The starting design was a 118-residue nanobody (VHH) modelled against a GNAT family acetyltransferase from Alphaproteobacteria, of which the sequence shown may be a single domain. Residues are numbered sequentially along each chain, not by an antibody scheme.

Target sequence: MGVSIRAATVADREATVALWEAAGLTRPWNDPRGDFDLALATPTSTILLAEIAAALEGSVMVGFDGHRGWVYYLATAPGCRGQGIGHALMTAAENWLKALGSPKIQLMVRGDNASARGFYNSLGYELQDVVTMGKRF

Starting nanobody: QVQLVESGGGLVQAGGSLRLSCAASRSTLTFNLWGWYRQAPGKQRELVADITLGGKTKYADSVKGRFTIARDNAKNTAYLQMNSLKPEDTAVYYCNAFRPGPPLLDLWGQGTQVTVSS

The nanobody sat across a helical face of the target and a neighboring strand. From CDR1, Asn32 lay against target Ala99 and Leu33 against target Asn95 and Lys98. Framework Tyr37 met target Thr91, and Asp50 in CDR2 formed a salt bridge with target Lys98.

CDR3 supplied the rest. Its Asn96 was hydrogen-bonded to target Asn95, Phe98 rested on target Asn95 and Trp96, and Pro100 touched target Ala99. Further along the loop, Leu104 covered Ile5, Arg6 and Ala7 of the target strand, and Asp106 also met target Ile5.

Each trial edited the nanobody and was compared with the parent, meaning the best design up to that point. However plausible they seem, all structures and binding effects described here were computed, not measured.

## Trial 1: CDR1 and the strand contact

Applied to the parent, p.Leu33Phe and p.Leu104Val were predicted to disfavor binding strongly. The two leucines had held separate patches, Leu33 at target Asn95 and Lys98, and Leu104 along target Ile5 to Ala7. The variant could not be placed reliably on the target, so its new contacts were unknown. A rigid phenyl ring may have crowded the helix, or the shorter valine may have fallen short of the strand, but the pairing left the cause open. Neither edit was kept.

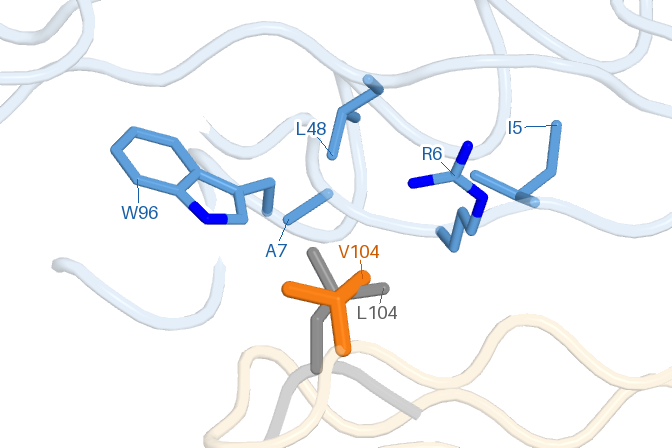
The p.Leu104Val edit near target Ile5, Arg6, Ala7, Leu48 and Trp96, with the old side chain in gray, the new one in orange and target residues in blue. Throughout, dashed lines are the polar contacts of just the one model drawn; the description keeps to bonds found in a majority of the models.

## Trial 2: glutamine at position 98

The edit p.Phe98Gln was expected to weaken the complex greatly. The nanobody's phenyl ring had rested on target Asn95 and Trp96, and with glutamine no dependable binding arrangement emerged. A flexible polar amide is a poor substitute for a flat hydrophobic surface beside a tryptophan, which probably explains the loss. Phenylalanine stayed.

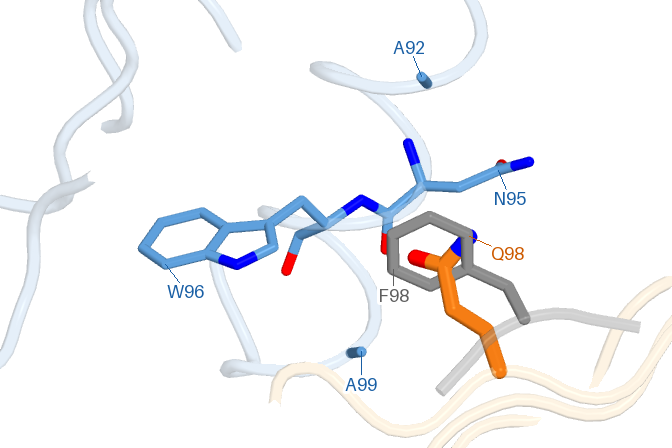
The p.Phe98Gln edit beside target Ala92, Asn95, Trp96 and Ala99.

## Trial 3: aspartate at position 32

With p.Asn32Asp, predicted affinity for the target improved. Aspartate lay against target Ala99 just as asparagine had, while elsewhere framework Trp108 gained a contact with target Thr91. The edit added negative charge with almost no change of shape, which may have suited the neighborhood of target Lys98. No salt bridge from Asp32 appeared, however, and the local contacts did not account for the gain. The variant became the parent.

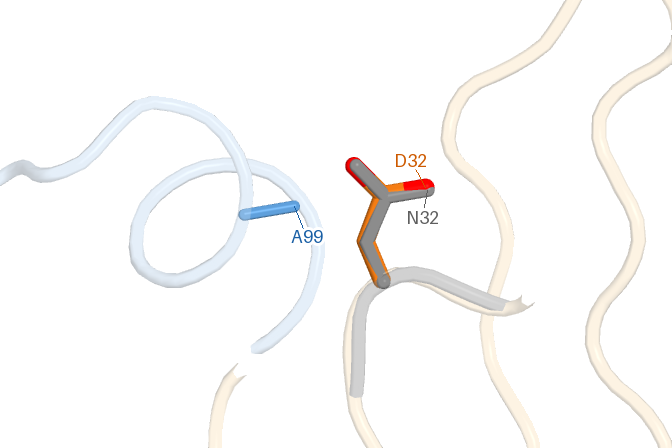
The p.Asn32Asp edit next to target Ala99.

## Trial 4: arginine at position 50

Introduced into the new parent, p.Asp50Arg was computed to be highly unfavorable to binding. The nanobody's Asp50 had been paired with target Lys98, whereas the arginine variant found no well-defined position on the target. Reversing the charge removed the basis of the salt bridge and presumably set a long cationic side chain against a lysine. The edit was discarded.

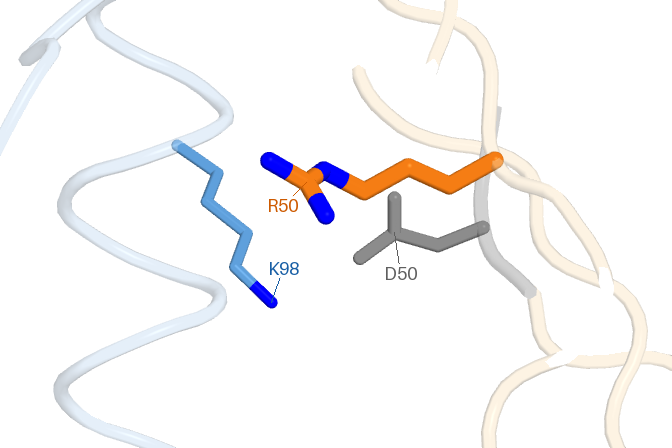
The p.Asp50Arg edit with target Lys98.

## Trial 5: two basic residues

Together, p.Lys58Asp and p.Arg99Ser were expected to strengthen the complex. The nanobody's Lys58, in CDR2, had made no lasting contact, but Asp58 joined Asp50 in forming a salt bridge with target Lys98. Position 99 of CDR3 had no persistent partner as either arginine or serine, although the adjacent Pro100 gained a contact with target Trp96.

Exchanging a like charge for an opposite one near the target lysine was the most apparent explanation. Removing the arginine also lowered the nanobody's positive charge and might have altered the loop, so the benefit belonged to the pair. Both edits were carried forward.

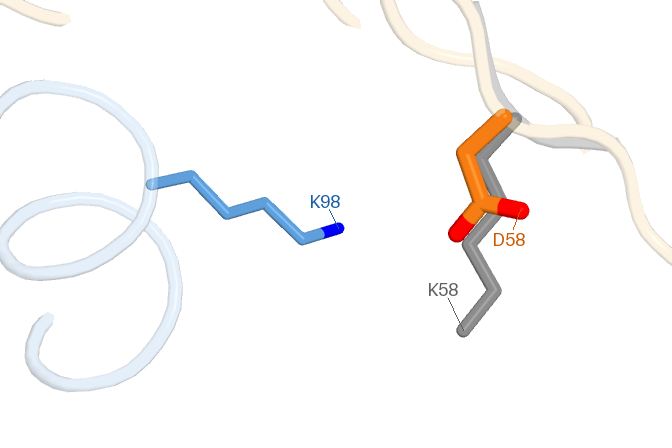
The p.Lys58Asp edit with target Lys98.

## Trial 6: positions 32 and 100

For p.Asp32Gly with p.Pro100Thr, the prediction was a steep fall in affinity. In the parent, Asp32 touched target Ala99, and Pro100 lay against target Trp96, Ala99 and Leu100. The variant's placement was too uncertain for contacts to be read. Glycine removed a side chain, threonine brought a hydroxyl group to a nonpolar patch, and both could have loosened their loops. Their effects could not be separated, and the parent stood.

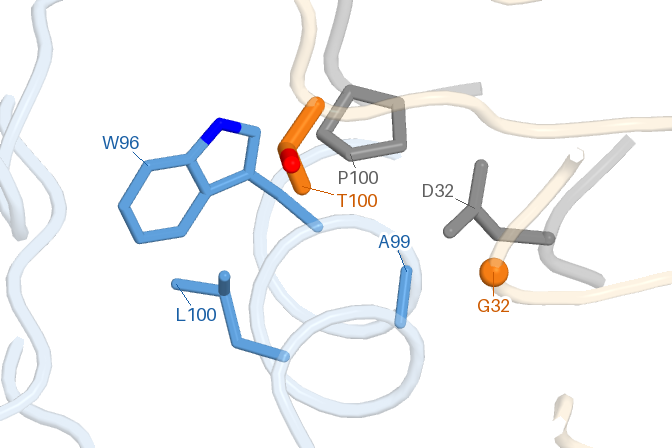
The p.Pro100Thr and p.Asp32Gly edits around target Trp96, Ala99 and Leu100.

## Trial 7: positions 33 and 98

Applied together, p.Leu33Phe and p.Phe98Thr were predicted to work heavily against binding. The parent's Leu33 met target Asn95 and Lys98, and its Phe98 spanned target Ala92, Asn95 and Trp96. No trustworthy model of the variant complex was obtained. Threonine was probably too small and polar to replace the ring, in keeping with the glutamine result. Phenylalanine at nanobody position 33 had again appeared in a large loss, but again with a second edit. Both were dropped.

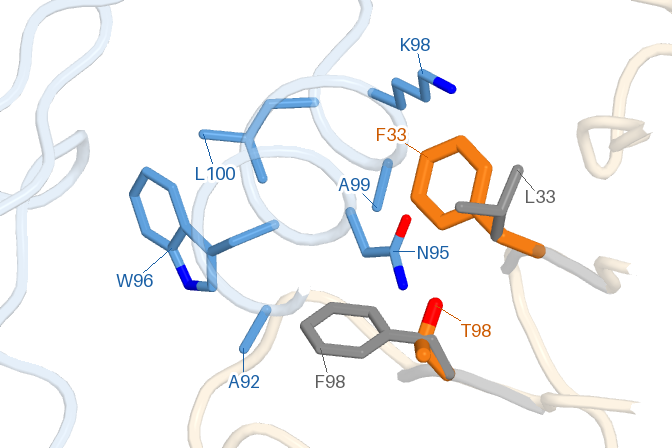
The p.Leu33Phe and p.Phe98Thr edits, with the variant laid onto the earlier design's pose, among target Ala92, Asn95, Trp96, Lys98, Ala99 and Leu100.

## Trial 8: prolines in CDR2 and CDR3

The combination of p.Thr52Pro and p.Asp106Pro was expected to leave the complex much weaker. The nanobody's Thr52 had only grazed target Lys98, and proline lost even that, while Pro106 merely brushed the target Ile5 that aspartate had lain against. Elsewhere, the salt bridge from Asp58 to target Lys98 disappeared, as did the contact of Leu104 with target Ala7.

A new hydrogen bond from Tyr37 to target Asn95 and a contact between Phe98 and target Ala99 did not compensate. Proline restricts the backbone and lacks an amide hydrogen, so either edit may have displaced its neighbors. Neither was retained.

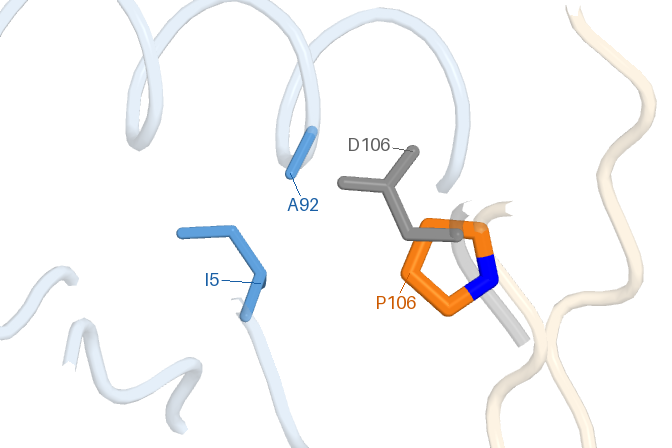
The p.Asp106Pro edit near target Ile5 and Ala92.

## Trial 9: positions 33 and 106

The edits p.Leu33Ile and p.Asp106Glu left predicted affinity about as it was. Isoleucine kept the contact with target Lys98 but exchanged target Asn95 for Ala99. The longer Glu106 traded a firm contact with target Ile5 for glancing ones with target Ile5, Thr91, Ala92 and Asn95. Framework Arg45 also gained a backbone hydrogen bond with target His87. These conservative edits seemed to redistribute contacts without net benefit, and the parent was unchanged.

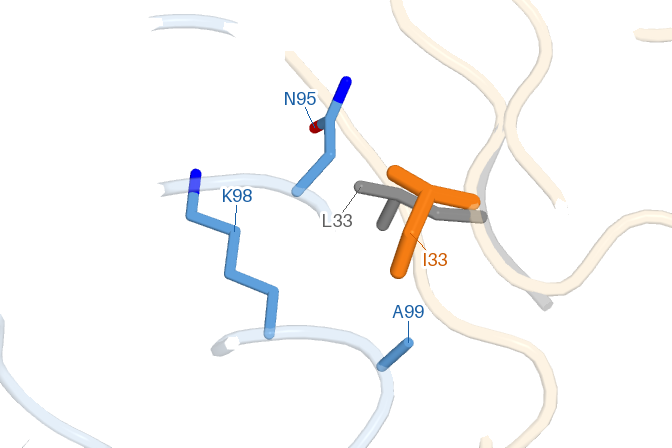
The p.Leu33Ile edit beside target Asn95, Lys98 and Ala99.

## Trial 10: positions 58 and 96

In the parent background, p.Asp58Glu and p.Asn96Phe were computed to disfavor binding. Glutamate preserved the salt bridge with target Lys98. Phenylalanine still touched target Asn95 but could not make the hydrogen bond that the nanobody's Asn96 had provided. Leaving the target amide without that partner was a plausible cost, although the extra flexibility of glutamate could also have contributed. The pair was set aside.

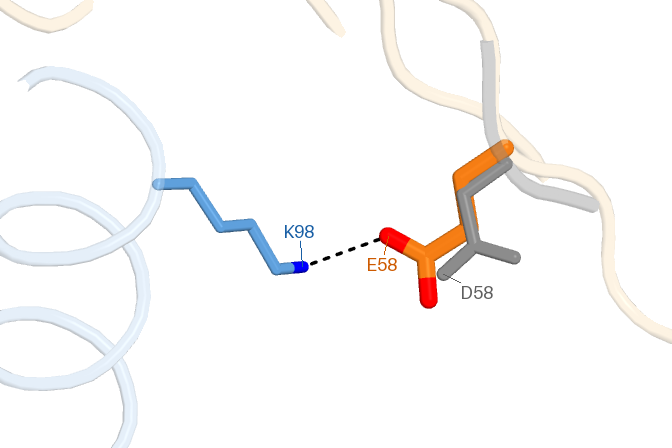
The p.Asp58Glu edit with target Lys98.

## Trial 11: adjacent residues in CDR3

With p.Ser99Phe and p.Pro100Ala, the complex was expected to remain about as stable as before. Nanobody position 99 stayed free of regular contact despite its new ring. Alanine only skimmed target Trp96 and Ala99, where proline had lain against both and against target Leu100. The proline's contacts therefore appeared dispensable, unless the phenylalanine offset their loss indirectly. Neither edit was adopted from this trial.

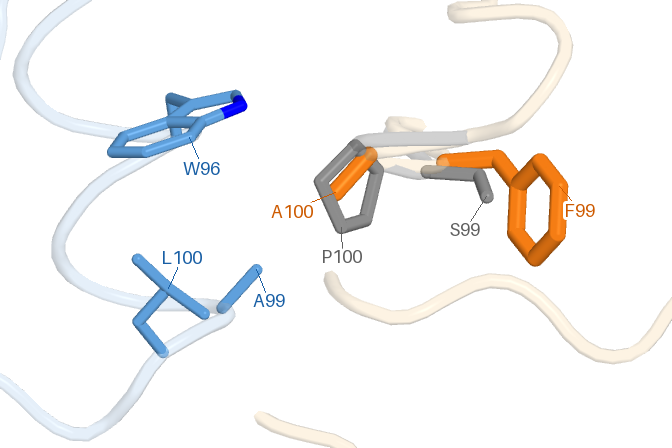
The p.Pro100Ala and p.Ser99Phe edits near target Trp96, Ala99 and Leu100.

## Trial 12: serine at position 54

The edit p.Gly54Ser made essentially no difference to predicted affinity. Neither residue engaged the target consistently from this CDR2 position, and a small polar side chain was presumably easy to accommodate away from the interface. The nanobody's Phe98 picked up a contact with target Ala99, to no evident advantage. Glycine remained.

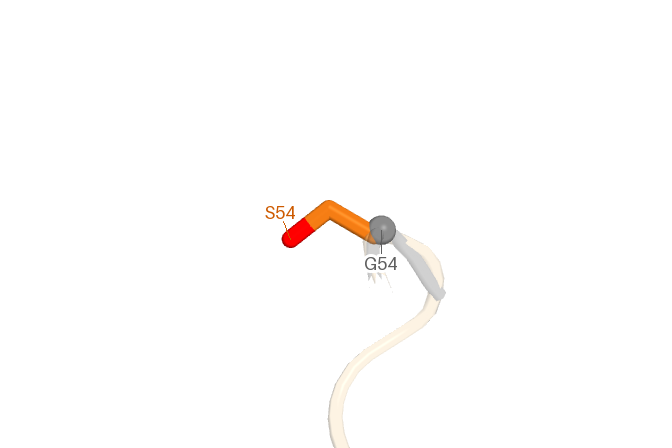
The p.Gly54Ser edit, with no target residue close enough to be drawn.

## Trial 13: positions 33 and 100

Applied to the parent, p.Leu33Val and p.Pro100Ala were predicted to favor binding. Valine, like isoleucine earlier, met target Lys98 and Ala99 in place of Asn95 and Lys98. Alanine again made only light contact with target Trp96 and Ala99, and framework Trp108 gained a contact with target Met1.

Smaller side chains may have let the nanobody settle more comfortably against the helix. The neutral result with Ala100 in trial 11 pointed toward valine as the source, but neither edit was tested alone. Both entered the new parent.

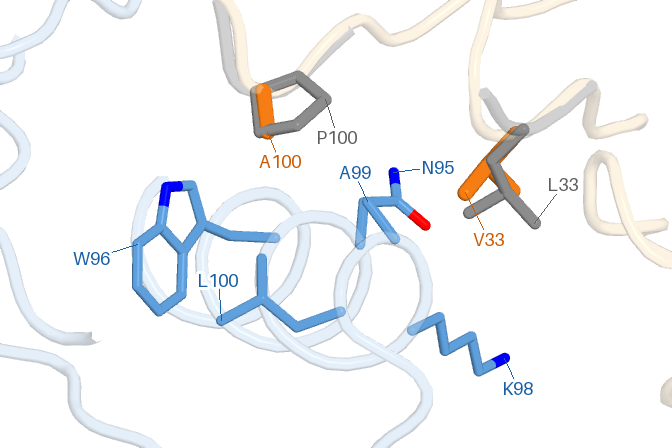
The p.Leu33Val and p.Pro100Ala edits among target Asn95, Trp96, Lys98, Ala99 and Leu100.

## Trial 14: tyrosine at position 33

On its own, p.Val33Tyr was expected to weaken the complex severely. Tyrosine touched target Asn95 and Lys98, whereas valine had touched Lys98 and Ala99. More tellingly, the nanobody's Asp50 no longer lay closely against target Lys98, and Asp58 lost its salt bridge with that lysine. The bulky ring seemed to disturb the lysine's fit with its acidic partners, consistent with the losses in both variants carrying Phe33. Valine was kept.

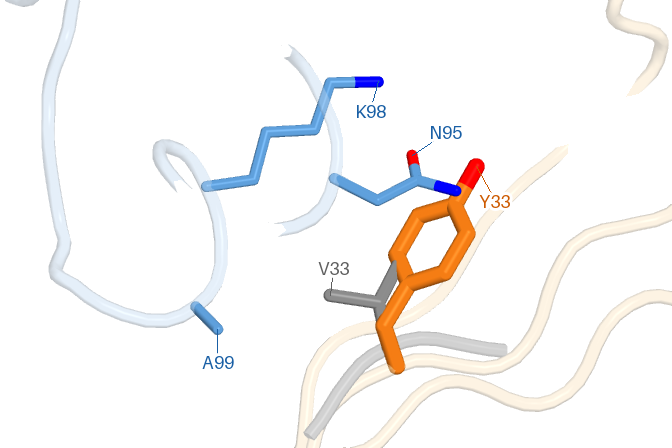
The p.Val33Tyr edit beside target Asn95, Lys98 and Ala99.

## Trial 15: positions 32 and 98

With p.Asp32Ser and p.Phe98Trp, computed affinity dropped sharply. Serine made only marginal contact with target Ala99, against which aspartate had rested. Tryptophan reached the same target Ala92, Asn95 and Trp96 as phenylalanine, yet Val33 lost target Lys98 and Leu104 lost target Ala7. The larger indole may have pushed the surfaces apart, though the loss of size and charge at nanobody position 32 could equally have mattered. Both edits were rejected.

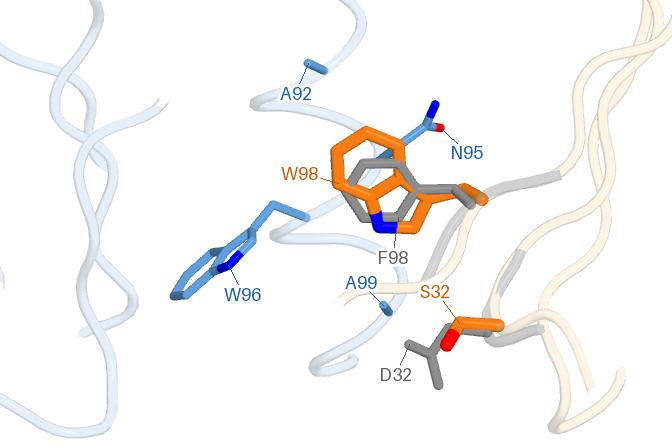
The p.Phe98Trp and p.Asp32Ser edits around target Ala92, Asn95, Trp96 and Ala99.

## Trial 16: glutamate at position 50

Applied to the parent, p.Asp50Glu was predicted to disfavor binding. Glutamate retained both the close contact and the salt bridge with target Lys98. However, the nanobody's Asp58 lost its own bridge, and Val33 lost its contacts with target Lys98 and Ala99. One extra methylene group had apparently shifted the arrangement around the lysine, suggesting that length mattered here as well as charge. Aspartate stayed.

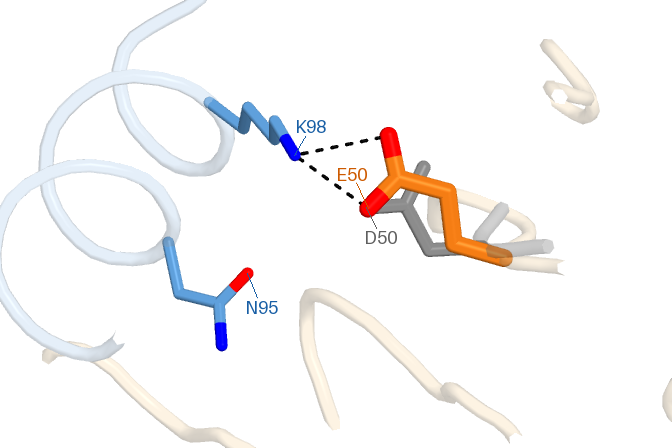
The p.Asp50Glu edit near target Asn95 and Lys98.

## The resulting design and the target's preferences

The best design overall was that of trial 13, carrying p.Asn32Asp, p.Leu33Val, p.Lys58Asp, p.Arg99Ser and p.Pro100Ala. It was predicted to bind far better than the starting nanobody, and its interface was modelled with confidence.

Final nanobody: QVQLVESGGGLVQAGGSLRLSCAASRSTLTFDVWGWYRQAPGKQRELVADITLGGKTDYADSVKGRFTIARDNAKNTAYLQMNSLKPEDTAVYYCNAFSAGPPLLDLWGQGTQVTVSS

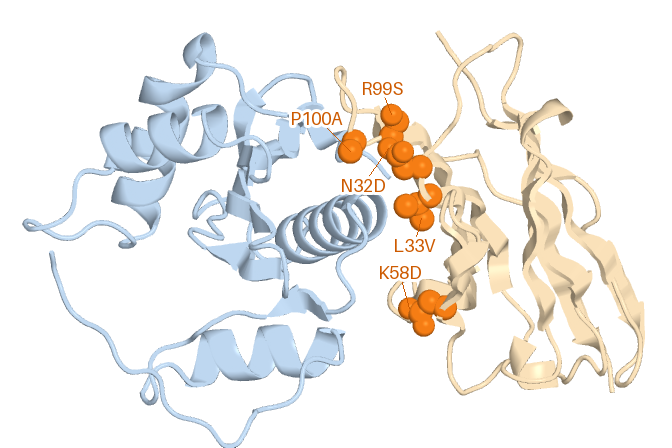
The whole final complex, with the target in pale blue, the nanobody in pale orange and the side chains that differ from the start as orange spheres.

The predictions favored an interface organized around target Lys98, with short acidic side chains at nanobody positions 50 and 58 and a compact aliphatic residue at 33. Aspartate was preferred to asparagine at nanobody position 32, beside target Ala99. Phenylalanine at nanobody position 98 suited target Ala92, Asn95 and Trp96, and the hydrogen bond from Asn96 to target Asn95 appeared worth preserving.

At the margins, Leu104 and Asp106 held the target strand, while framework Tyr37, Arg45 and Trp108 between them covered target Thr91 and Met1, although none of these positions was tested singly. Nanobody positions 54 and 99 seemed tolerant, and alanine was acceptable at 100.

The predictions argued most directly against a positive or longer side chain at nanobody position 50, aromatic bulk at 33 and a polar replacement for Phe98. Paired edits also advised caution with tryptophan at 98, prolines at 52 and 106, and glycine or serine at 32. Above all, the models favored side chains sized to leave target Lys98 within reach of both aspartates.